Side-chain changes in a minibinder against a phenylalanine--tRNA ligase domain

The target is the tRNA-binding domain of the phenylalanine--tRNA ligase beta subunit from Thermus thermophilus. The site consists mostly of loops that mix hydrophobic and acidic side chains, and it faces the second and third helices of an 80-residue minibinder. All structures and effects on binding described here are computed, not measured.

Target sequence: FPIPRGVVFARVLEAHPIPGTRLKRLVLDAGRTVEVVSGAENARKGIGVALALPGTELPGLGQKVGERVIQGVRSFGMALSPRELGVGEYGGGLLEFPEDALPPGTPLS

Starting binder: SKMIKEVKKQIAKTRKKLAKLPKGTLEHKKVKAKLIYLEAHKKEGIDSAIANGDAKAFARQAKRAERQQQTIVAIIKAHQ

This is the structural model for those sequences.
């Protein structure tokens, strides 16, 4: 299955609920430290995720992934579900890797 | 309940196998991936489909979990 250019492996170092929302601010190691906002229930410290960096074109998104402010928190890209990544139909949670699956920042393309 | 009991047995077996494998090896990563998706399947069964006795929904969730496990294993192997 083709993985879009701009998608990398990242580890979730920290996950902080955003007060007054069902969203979390995730601190990720993607070879360098970045933050994203995610509403996925399985978003938590100690997992690996597929991270779409700003500039990535995802199937069905209609625009490039960017840096966005969400509920007052700056989000640098997107942590991805199987549907968003284009490897399945499930969009209800993140594609979850073992934390040590790959080196942080490894391109998945 | 019988379906969840079987998933719980598989989780216990998988945890025992994982504890014996060296961290950082491909086999450890593959078994950890299996455990991740077994635990997700158990949680989904408790939270929704199994509560109504819907065996077809539970089976669909199991197939989805298996596909996700296979996907992450394939990605890991491609980057060995």
């Amino acid at each position: 299955f083709p993985i879009p250019r701009g998608v990398v492996f990242a580890r979730v170092l920290e996950a902080h609920p955003i007060p007054g929302t069902r969203l979390k601010r995730l601190v990720l190691d993607a070879g360098r430290t970045v933050e994203v906002v995610s509403g996925a229930e399985n978003a938590r410290k100690g997992i690996g995720v597929a991270l779409a960096l700003p500039g990535t074109e995802l199937p069905g998104l209609g625009q490039k992934v960017g840096e966005r402010v969400i509920q007052g928190v700056r989000s640098f890209g997107m942590a991805l579900s199987p549907r968003e990544l284009g490897v399945g139909e499930y969009g209800g949670g993140l594609l979850e890797f073992p934390e040590d699956a790959l080196p942080p920042g490894t391109p998945l393309s | 309940s019988k379906m969840i009991k079987e998933v719980k047995k598989q989780i216990a077996k998988t945890r025992k196998k994982l504890a014996k494998l060296p961290k950082g090896t491909l086999e450890h990563k593959k078994v950890k991936a299996k455990l991740i998706y077994l635990e997700a399947h158990k949680k989904e069964g408790i939270d929704s489909a199994i509560a109504n006795g819907d065996a077809k929904a539970f089976a669909r969730q199991a197939k989805r979990a298996e596909r996700q496990q296979q996907t992450i294993v394939a990605i890991i192997k491609a980057h060995q």

Step 1 applies K29F+R64I+I76F to the starting binder, and modelled binding moves upward. On helix 2, F29 gives up the lysine's hydrogen bond to the backbone of target A101 and lies against target P98 and A101. On helix 3, I64 replaces arginine against target Y90, while F76 only grazes target A101, where isoleucine had packed. Binder Q68 and T71 also reach target Y90 and L95, respectively. Added nonpolar contact may explain the gain, although no mutation is isolated. This variant becomes the current lead.

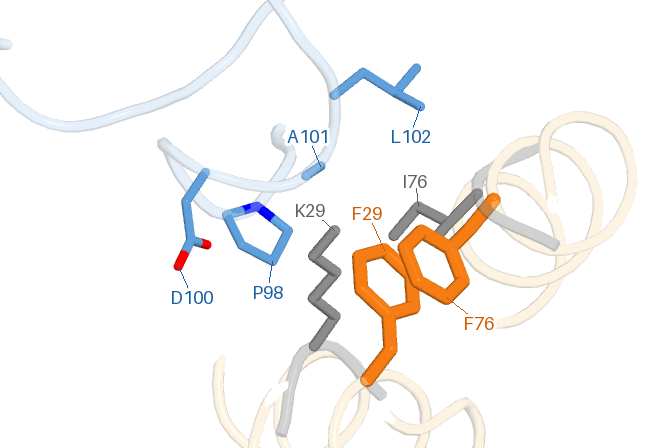
K29F and I76F, with old side chains in gray and new ones in orange, beside target P98, D100, A101 and L102 in blue. Dashes in these pictures mark polar contacts in a single prediction; some don't hold up in repeat predictions, and the text doesn't count them.

In step 2, Q68R is predicted to hinder binding severely. Binder Q68, on helix 3, rests against target P82, Y90 and L95, but the arginine variant cannot be placed reliably, so its contacts offer no explanation. The lead is unchanged.

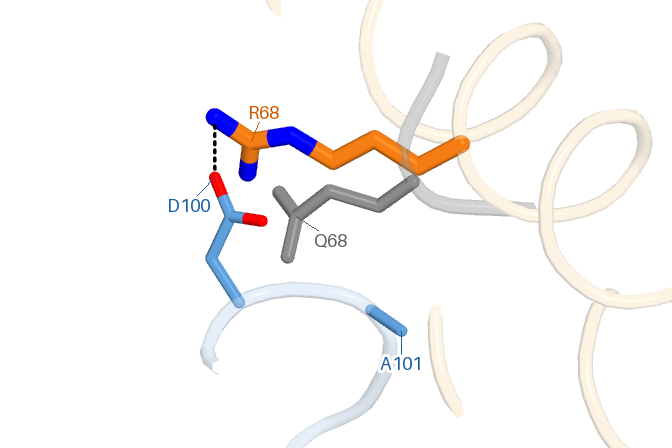
Q68R near target D100 and A101, with the old binder overlaid on the new pose.

Step 3 tries A33T+I64R+Q68R, which would seem to leave predicted affinity about where it was. T33 brushes target P98, R64 loses the isoleucine's contact with target Y90, and R68 keeps the glutamine's partners. Binder E44 now hydrogen-bonds to target Y90, possibly offsetting the loss at position 64. The effect of R68 thus appears to depend on its surroundings. The variant is not kept.

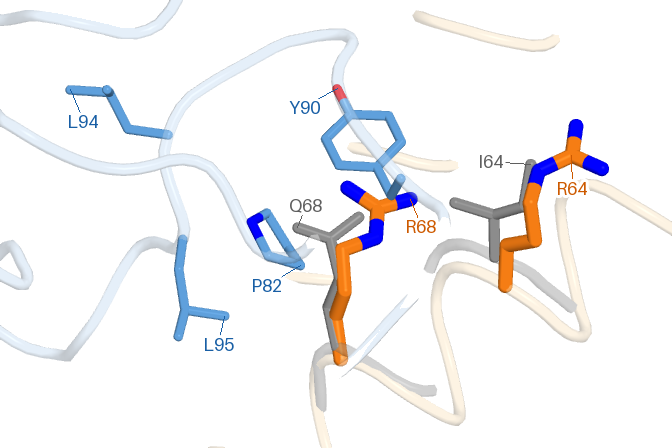
Q68R and I64R beside target P82, Y90, L94 and L95.

The change in step 4 is E44Q+R60K+Q68E+T71V, and the binder's computed hold on the target is looser. E68 and V71 both lose contact with target L95, while Q44 and K60 only skim target Y90 and E89, respectively. Binder Y37 also stops packing against target E96. Reduced cover of the leucine, or a carboxylate on a largely nonpolar patch, may outweigh a new hydrogen bond from binder R67 to the backbone of target V87. The lead stands.

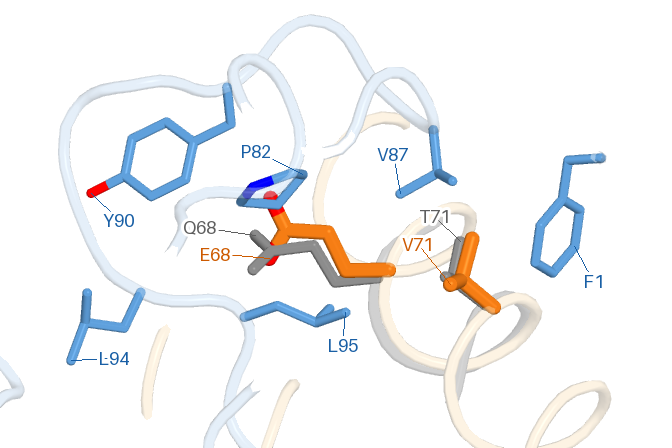
Q68E and T71V beside target F1, P82, V87, Y90 and L95.

In step 5, the modelled interaction of the I36N+K43H+T71I+H79F variant loses much strength against the current lead. In the lead, I36 lies on target E96 and P98, K43 forms a salt bridge with target E41, and T71 meets target F1, V87 and L95. Binder H79 contacts target L102 and L108 and hydrogen-bonds to the backbone of target P107, a bond that a phenylalanine side chain cannot make. The variant has no dependable pose to show which change matters, and it is dropped.

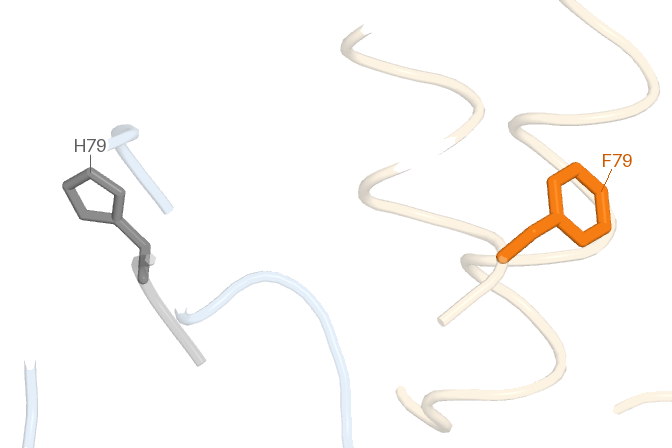
H79F, with the old binder overlaid on the new pose.

Under F29K+Q68R+I72V+F76I, step 6, predicted binding is improved. The restored K29 hydrogen-bonds to the backbone of target D100 and A101, and the restored I76 fits against target P98 and A101. R68 keeps the glutamine's packing and adds a hydrogen bond to target Y90, as does binder E44. The smaller V72 still meets target L95 and F97. Valine may leave room for the arginine one helical turn away, but the mutations cannot be credited separately. This variant becomes the current lead.

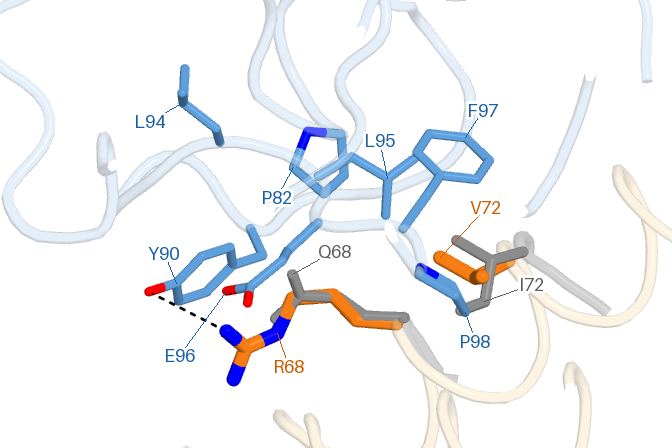
Q68R and I72V beside target P82, Y90, L95 and F97.

Per the model, binding after step 7, E44L+A74I+I76M, moves sharply downward. Leucine cannot make the hydrogen bond from binder E44 to target Y90, and the other mutations replace A74, against target F1, and I76, against target P98 and A101. Crowding at the small alanine's position is one possibility, but the variant's placement is too uncertain to tell. It is not retained.

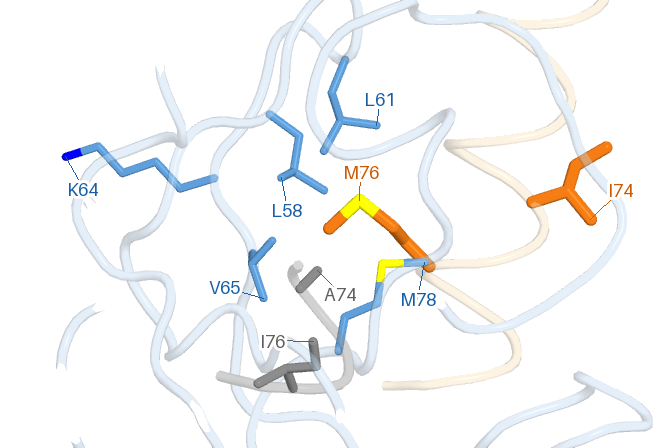
I76M and A74I near target L58, L61, K64, V65 and M78, with the old binder overlaid on the new pose.

For this binder, K29W, step 8, is roughly binding-neutral in the prediction. Tryptophan still rests on target D100 and A101 but loses the backbone hydrogen bonds. Binder K23 and K32 form salt bridges with target D100, which may compensate. The lead keeps K29.

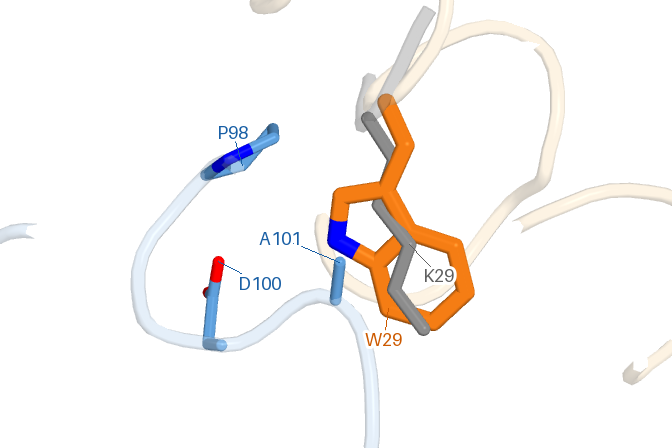
K29W beside target P98, D100 and A101.

It would seem that E44M, step 9, leaves computed affinity about level. The hydrogen bond to target Y90 disappears, and methionine finds no lasting partner. The salt bridge from binder K43 to target E41 goes too, suggesting that neither polar link is essential. E44 stays.

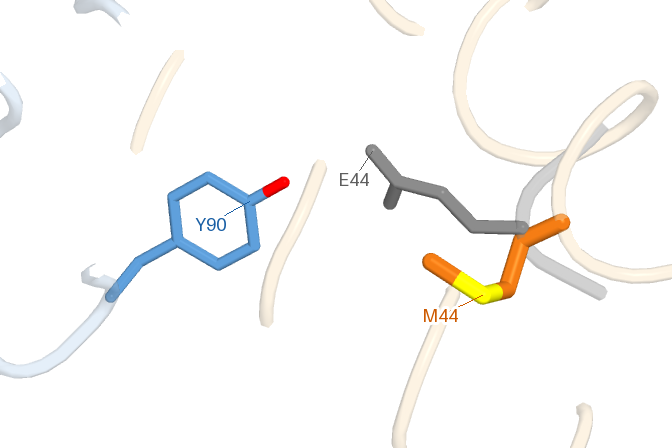
E44M beside target Y90.

Step 10 brings A33T+A49G+I50V+I64R, and the predicted hold is far looser. In the lead, A33 meets target P98 and I64 meets target Y90, while A49 and I50 make no lasting target contact. Glycine and valine could destabilize helix 2, but without a trustworthy pose the cause remains open. The lead is unchanged.

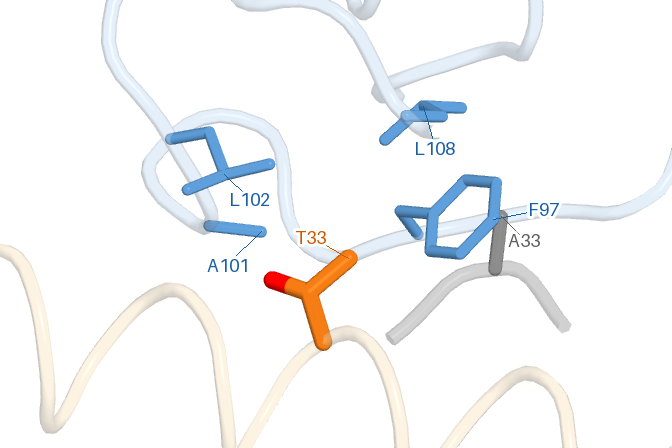
A33T near target F97, A101, L102 and L108, with the old binder overlaid on the new pose.

In step 11, the modelled interaction of the A33T variant gains slightly in strength. Threonine touches target P98 more lightly than alanine did, and binder K29 stops packing against target D100, so the contacts do not explain the gain. The result suggests that the loss in step 10 involves the other mutations made there. T33 joins the current lead.

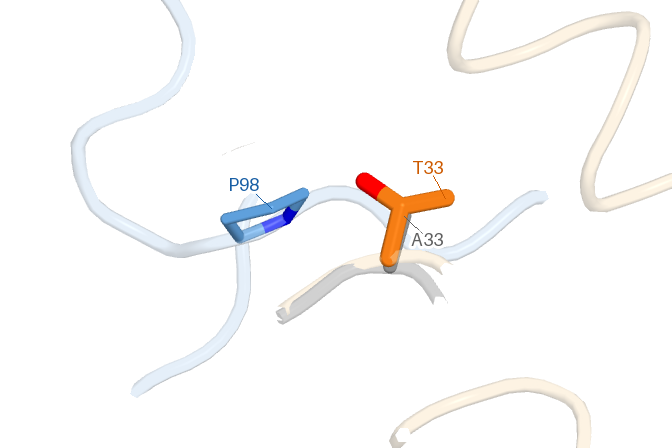
A33T beside target P98.

Under V72F, step 12, expected binding is greatly impaired. Binder V72 sits against target L95 and F97, where isoleucine also fits in earlier leads. An aromatic ring may be too bulky for this space, although the variant yields no reliable pose to confirm that. Valine stays.

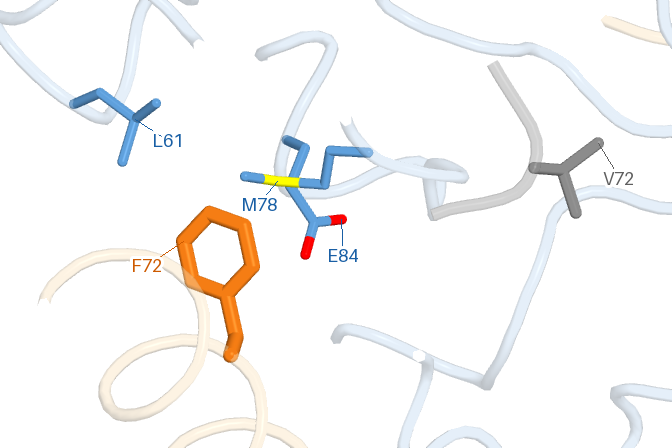
V72F near target L61, M78 and E84, with the old binder overlaid on the new pose.

After A65L+R68E+T71V+V72I, step 13, computed binding moves far downward. L65 makes no stable target contact, and positions 68, 71 and 72 keep their packing partners. However, E68 lacks the arginine's hydrogen bond to target Y90, binder E44 lets go of that tyrosine, and binder Y37 no longer packs against target E96. As in step 4, E68 and V71 accompany a loss. Negative charge may suit this acidic site poorly, but its effect is not separated from the valine's. The lead stands.

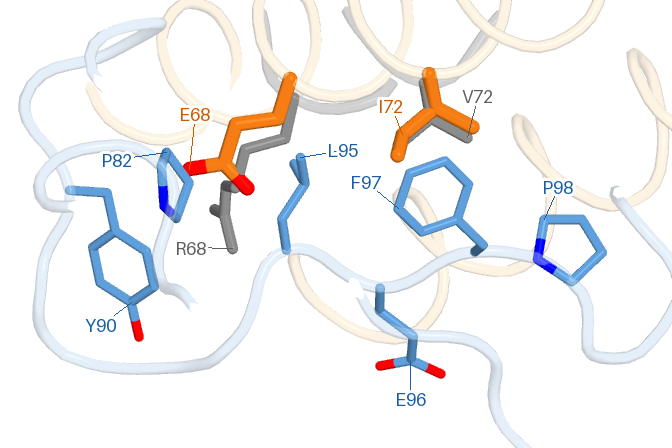
R68E and V72I beside target P82, Y90, L95, E96 and F97.

In step 14, T33A+H41L+Q61L+A74N is predicted to hinder binding greatly. In the lead, T33 and A74 only graze target P98 and F1, respectively, and binder H41 and Q61 have no steady target partner. Position 74 is enlarged, as in step 7, which hints at limited room, but the variant cannot be positioned with confidence. It is set aside.

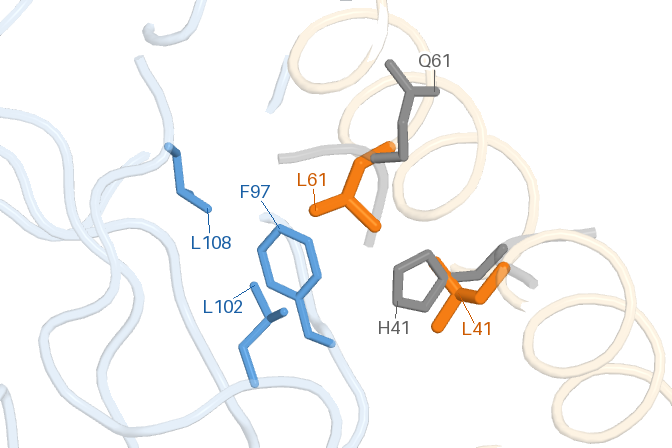
Q61L and H41L near target F97, L102 and L108, with the old binder overlaid on the new pose.

The best design overall is the lead from step 11. It differs from the start by A33T+R64I+Q68R+I72V, has a confidently modelled interface, and is predicted to bind far better.

Final binder: SKMIKEVKKQIAKTRKKLAKLPKGTLEHKKVKTKLIYLEAHKKEGIDSAIANGDAKAFARQAKIAERRQQTVVAIIKAHQ

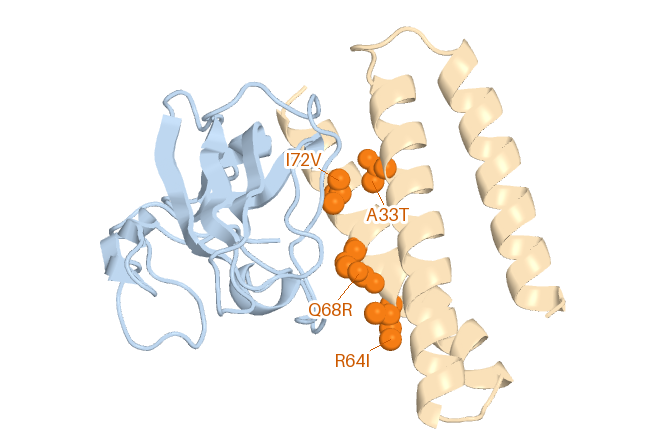
The final complex, with the target in pale blue, the binder in pale orange and side chains that differ from the start as orange spheres.

The predictions favor a binder whose helix 3 lays aliphatic side chains along the target's loops: I64 on target Y90, V72 on target L95 and F97, I75 on target F97, and I76 on target A101. Alongside them, T71 meets target F1 and V87, and H79 combines packing with a hydrogen bond to the backbone of target P107. Position 68 suits a long polar side chain across target P82, Y90 and L95, either glutamine or, in the right surroundings, arginine. On helix 2, K32 and I36 cover target P98, Y37 hydrogen-bonds to the backbone of target E96, and threonine is slightly preferred at position 33. Binder position 29 accepts lysine or tryptophan, and position 44 glutamate or methionine.

The clearest thing to avoid is phenylalanine at binder position 72. The predictions also disfavor E68 together with V71, larger residues at position 74, and joint replacement of I36, K43, T71 and H79, though these cautions rest on variants with several mutations.